# Fitting a minibinder to a thioesterase surface

The surface covered by the binder consisted of an exposed β-strand, the helices beside it and nearby loops rich in aromatic side chains. It belonged to a thioesterase from the Bacteroidota/Chlorobiota group. Every structure described here, and every gain, loss or lack of change, was estimated by computation rather than measured.

Target sequence: MKVNLNKSQLTLKNKFLNPFTFSLYVFLNVPMVWFSGMKVLKLSKNNCIVHLPFKWYYRWQNMNPFKSMYFAVQCMGAEISTASLVSLAITGVHPSIAFIVTSMSSKYFKKATGNVSFTCNDGEAVFNAVEKAKSSNDGVEVKIKTTGTLDDGTIVSEFYFTWSLKQRKN

Starting minibinder, 68 residues: GLTEDEDYITNKLEVKNKDGNVVMTIVGVYDKKEKTLDVEVKQYDPDYAPYMSFYLFEALAPFEGLLH

Co-folded model of the target and the binder:
Amino acid sequence: MKVNLNKSQLTLKNKFLNPFTFSLYVFLNVPMVWFSGMKVLKLSKNNCIVHLPFKWYYRWQNMNPFKSMYFAVQCMGAEISTASLVSLAITGVHPSIAFIVTSMSSKYFKKATGNVSFTCNDGEAVFNAVEKAKSSNDGVEVKIKTTGTLDDGTIVSEFYFTWSLKQRKN
Amino acid sequence: GLTEDEDYITNKLEVKNKDGNVVMTIVGVYDKKEKTLDVEVKQYDPDYAPYMSFYLFEALAPFEGLLH
């Protein structure tokens, strides 16, 4: 990764990694994320790790009728692990860049019976796509992977998100 | 809609705008032999992207409990 984070990006990174500021942000803007107990464990220009609890009252909040983690809760964690990288990469960038998911695919291999962490290691691809989007009016798509694992490393799911990045126009 | 054949359980949800045009498609396919679930979401109109998680709840509900 050839570019250090700018000041605005460092502020966003610190906001997401701080449990109080992240919790307030999602309480106000994405209440379902707040209710899930999700937190960001790692956020850098290279990767993002998101954690979904499945202990104590979070087990009840996040379960399906069969007492494993609901697929939609996993989707939410997977999305945030990729969205955090995109948000980081576009923050403080000129011209301003809009971002949106244009497609998602997922595969669910096993019941999620405990805490699930989603790890996305495609930060380089995201930052490169943002650089391309800064110099082109046509928009840029980037497809990135995130993997859901239990605390013991067992892979329970795998997601690909295609993010569309385009210069904002008034 | 939910459909089933010998090998697969499939649920397809189409989200349409007021003009009847499809603006988002969610397809879930459960492979009965492999016991895995594959899901694809295509979003065509950015105005509907914020609602993707709500449509996912609807589309994936039939598959809960099928994984081993």

The binder's fourth strand paired with the target strand from Thr102 to Tyr108, while its helix and final loop lay around the target's Phe71. Each candidate made one swap in the baseline, the best design up to that point.

## 1. V39K

The binder's Val39 made a backbone hydrogen bond with the target's Ser106 and rested against Tyr108. With lysine there, predicted binding was reduced. The candidate could not be placed reliably on the target, perhaps because a long, charged chain suited this nonpolar spot poorly.

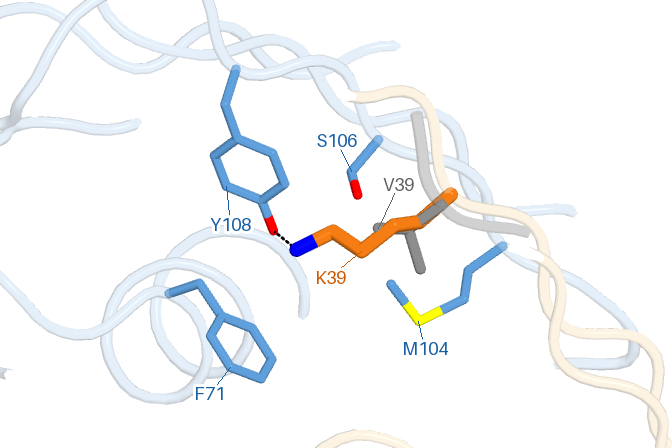
V39K, with the old side chain gray, the new one orange, and target residues Phe71, Met104, Ser106 and Tyr108 blue. Throughout, dashed lines are the polar contacts of just the one model drawn; the text follows the consensus of the predictions, so the two can differ.

## 2. S53H

Ser53, in the binder's helix, had no consistent target contact. Predicted affinity increased greatly with histidine, and this candidate became the baseline. His53 lay against the target's Met76, probably bridging a gap that serine left open. The binder's Glu40 and Pro46 also gained contacts, with the target's Ser105 and Ile100 respectively.

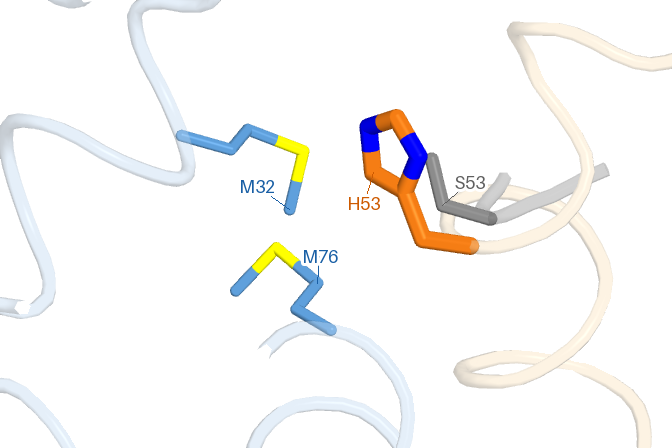
S53H beside the target's Met32 and Met76.

## 3. L67Q

Leu67, in the binder's final loop, touched the target's Phe71, Tyr108, Lys110 and Lys111. The glutamine version was expected to be a weaker binder. It hydrogen-bonded to the backbone of Tyr108 and Lys111 but stopped packing against Tyr108, and the binder's Thr36 and His68 lost contacts. The polar bonds apparently did not make up for leucine's nonpolar fit.

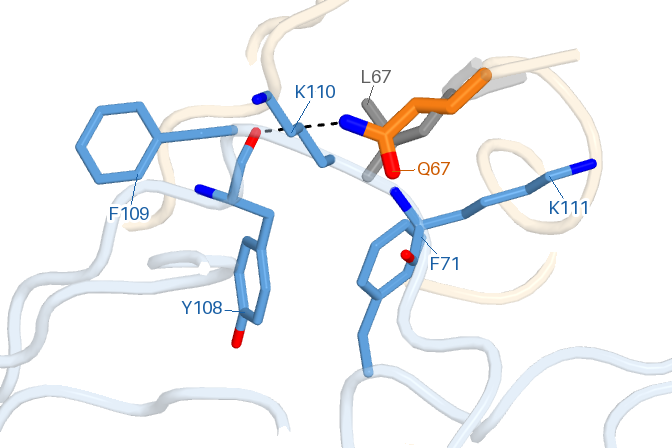
L67Q among the target's Phe71 and Tyr108 through Lys111.

## 4. G65D

The binder's Gly65, in the same loop, only grazed the target's Asn64 and Phe66. Aspartate decreased predicted affinity. It leaned on Phe66, but the binder's Leu67 lost touch with the target's Lys111, suggesting that a side chain here shifted the loop.

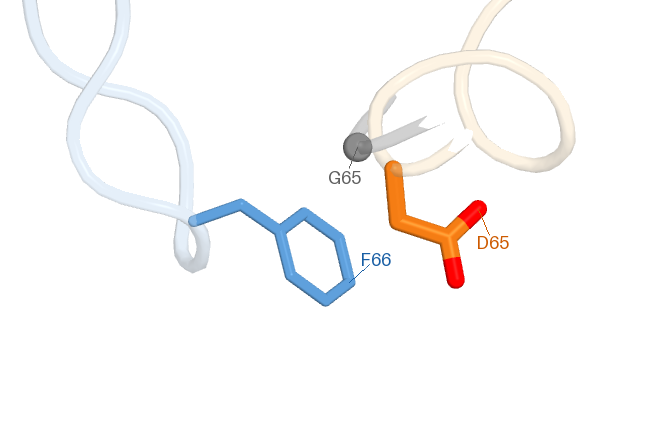
G65D next to the target's Phe66.

## 5. H53A

This swap put alanine in place of the binder's His53, which met the target's Met76. Predicted binding was sharply reduced. Alanine found no lasting partner, presumably being too short, and the binder's Pro46 and Phe54 parted from the target's Ile100 and Met32.

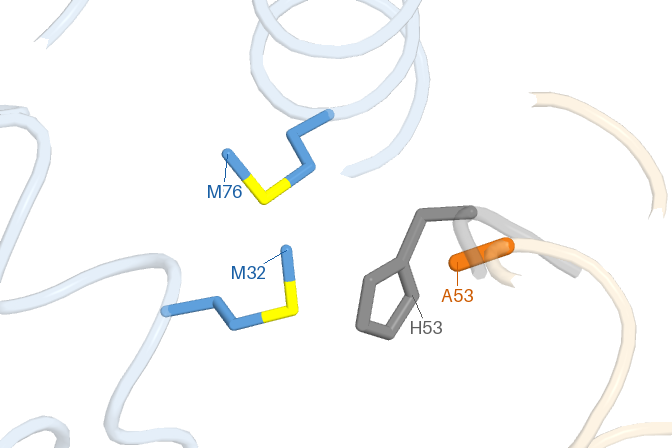
H53A with the target's Met32 and Met76.

## 6. F57L

Phe57, in the binder's helix, sat against the target's Met32, Tyr70, Ala72 and Val73. Leucine left predicted binding essentially unchanged, and the baseline kept phenylalanine. The smaller side chain still reached Tyr70 and Ala72, which may have been the contacts that mattered.

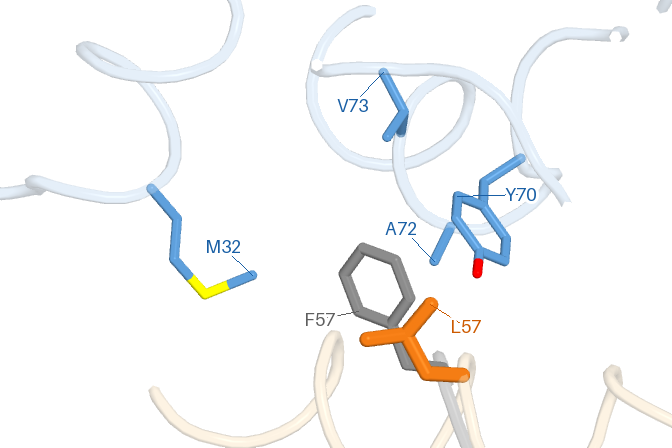
F57L facing the target's Met32, Tyr70, Ala72 and Val73.

## 7. H53L

Here leucine replaced the binder's His53, opposite the target's Met76. The result was expected to be a much weaker binder. Leucine also touched Met76, though the binder's Glu40 lost the target's Ser105. Reaching Met76 thus seemed insufficient, pointing to a role for histidine's polarity or shape.

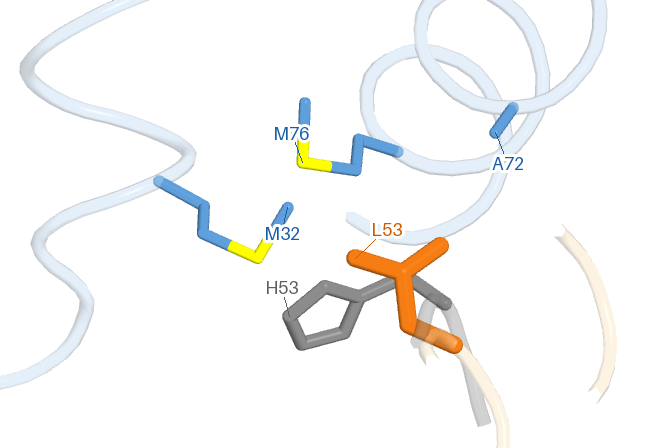
H53L near the target's Met32, Ala72 and Met76.

## 8. E64V

The binder's loop residue Glu64 nestled among the target's Asn64, Phe66, Tyr70 and Phe71, hydrogen-bonding to Asn64 and the Phe71 backbone. With valine, predicted affinity decreased steeply. No dependable bound arrangement emerged, plausibly because valine's side chain could make neither bond.

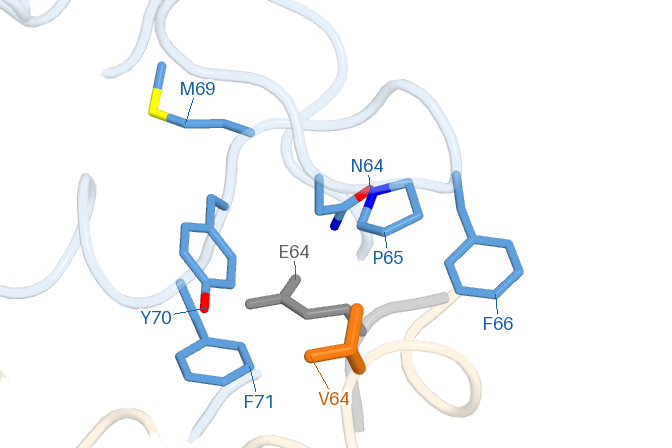
E64V with target residues including Asn64, Phe66, Tyr70 and Phe71.

## 9. E64K

Lysine reversed the charge of the binder's Glu64, the partner of the target's Asn64 and Phe71. This greatly reduced predicted binding. The binder's placement became uncertain, and a likely reason was that lysine's side chain donates hydrogen bonds where glutamate had accepted them.

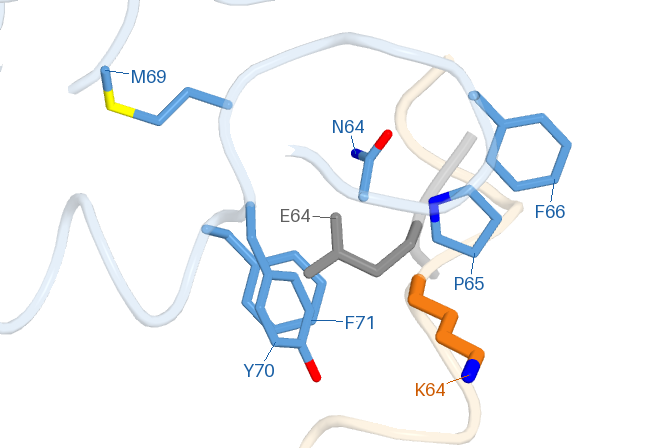
E64K beside the target's Asn64, Phe66, Tyr70 and Phe71.

## 10. L67V

Valine shortened the binder's Leu67, which spanned the target's Phe71, Tyr108, Lys110 and Lys111. A large decrease in predicted affinity followed. Valine traded Lys111 for the target's Phe109, while the binder's His68 lost its backbone bond to Lys111 and Glu40 left the target's Ser105. Branching close to the backbone may have distorted the end of the chain.

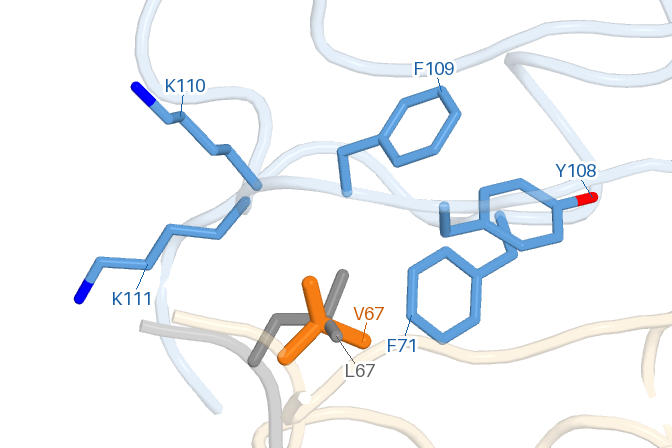
L67V against the target's Phe71 and Tyr108 through Lys111.

## 11. H53N

The binder's His53, resting on the target's Met76, became asparagine. Predicted binding was about the same, and histidine stayed in the baseline. Asparagine gave up Met76 but hydrogen-bonded to the backbone of the target's Ala72. Set beside serine, alanine and leucine, this suggested that the site favored a polar group with enough reach.

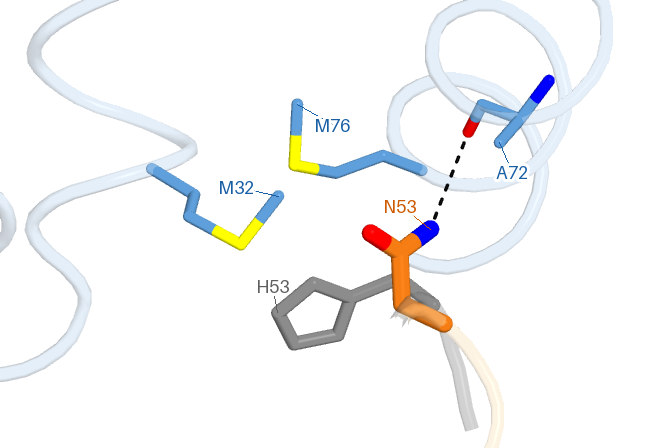
H53N alongside the target's Met32, Ala72 and Met76.

## 12. V39I

Isoleucine added a single carbon to the binder's Val39, which paired with the target's Ser106 and touched Tyr108. This candidate was expected to be a far weaker binder. As with lysine, the modelling gave no trustworthy complex, so the space may have admitted little beyond valine.

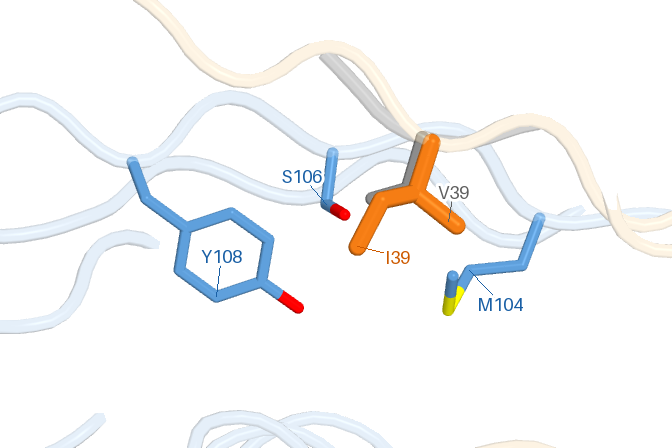
V39I laid onto the earlier design's pose, with the target's Met104, Ser106 and Tyr108.

## 13. Q43L

Gln43, on the binder's pairing strand, hydrogen-bonded to the backbone of the target's Val101 and both paired with and touched Thr102. Leucine improved predicted binding and joined His53 in the new baseline. It kept the Thr102 contacts and replaced the Val101 bond with packing, although the binder's Ala49 lost the target's Ile100. Covering nonpolar valine was probably worth more than the hydrogen bond.

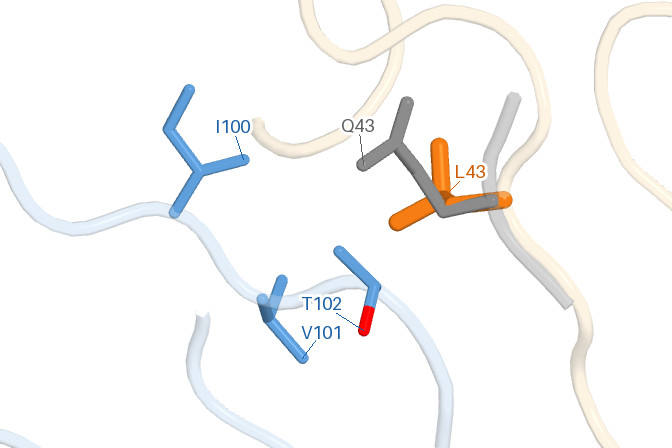
Q43L by the target's Ile100, Val101 and Thr102.

## 14. E64Q

Glutamine kept the length but removed the charge of the binder's Glu64, which bonded to the target's Asn64 and Phe71. Predicted affinity decreased markedly. The packing and the Asn64 bond survived, but the bond to the Phe71 backbone vanished, implying that this spot preferred a charged acceptor.

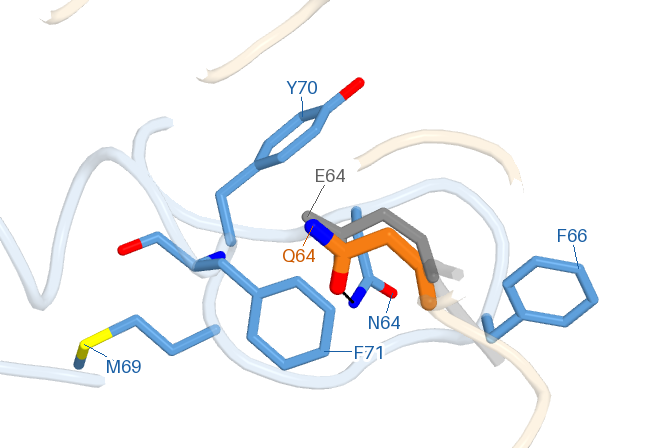
E64Q amid the target's Asn64, Phe66, Met69, Tyr70 and Phe71.

## 15. E64D

Aspartate kept the charge of the binder's Glu64 but shortened the side chain that bridged the target's Asn64 and Phe71. Predicted binding was reduced, though not as drastically as with the other swaps here. Aspartate held the target's Asn64 and Phe66 but lost Tyr70 and Phe71. Both charge and length appeared to count.

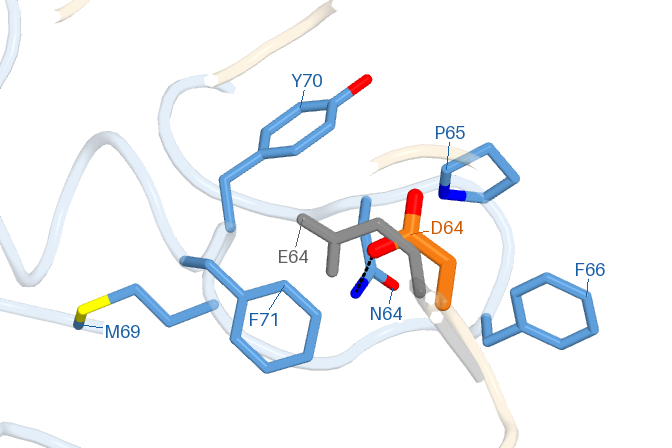
E64D with the target's Asn64, Phe66, Tyr70 and Phe71.

## 16. L37F

Leu37, on the binder's pairing strand, lay against the target's Phe71 and Tyr108 and shared a backbone hydrogen bond with the latter. Phenylalanine caused a severe decrease in predicted affinity. The binder had no well-defined position on the target, possibly because another ring crowded the two already there.

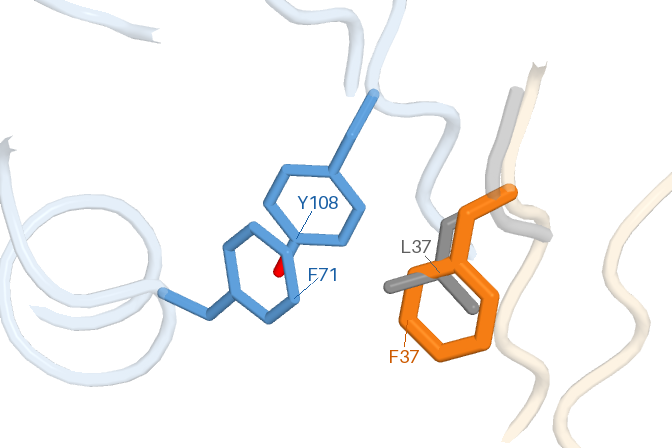
L37F near the target's Phe71 and Tyr108.

## The final design and what the target favored

The best design carried S53H+Q43L. It was expected to be a much stronger binder than the starting design, and its interface was modelled with confidence.

Final sequence: GLTEDEDYITNKLEVKNKDGNVVMTIVGVYDKKEKTLDVEVKLYDPDYAPYMHFYLFEALAPFEGLLH

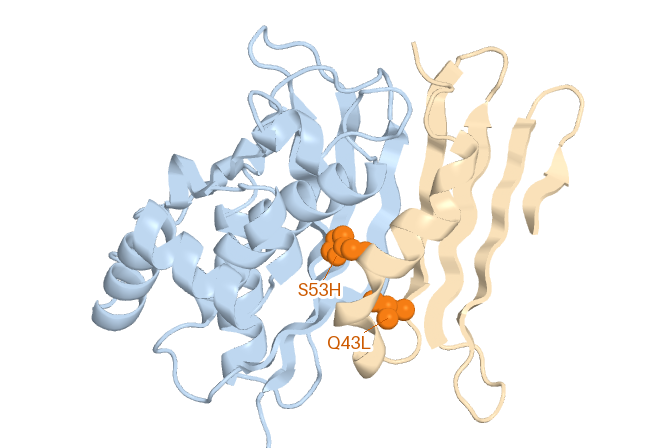
The whole final complex, with the target pale blue, the binder pale orange and the S53H+Q43L side chains as orange spheres.

Along the target's exposed strand, the predictions favored backbone pairing supported by nonpolar side chains of closely matched size. That meant the binder's Leu37 and Val39 against the target's Tyr108, and the binder's Leu43 against the target's Val101. The choices to avoid were phenylalanine at 37 and isoleucine or lysine at 39.

In the binder's helix, they favored a polar residue longer than serine at 53, either histidine or asparagine, over alanine or leucine. In the final model, His53 touched the target's Cys75 and Met76 and hydrogen-bonded to Glu79. Binder position 57 accepted either phenylalanine or leucine.

In the binder's final loop, they favored glutamate at 64, with the charge and reach to engage both the target's Asn64 and the Phe71 backbone. Glycine was preferred to aspartate at 65, and leucine to glutamine or valine at 67, where it covered the target's Phe71 and Tyr108.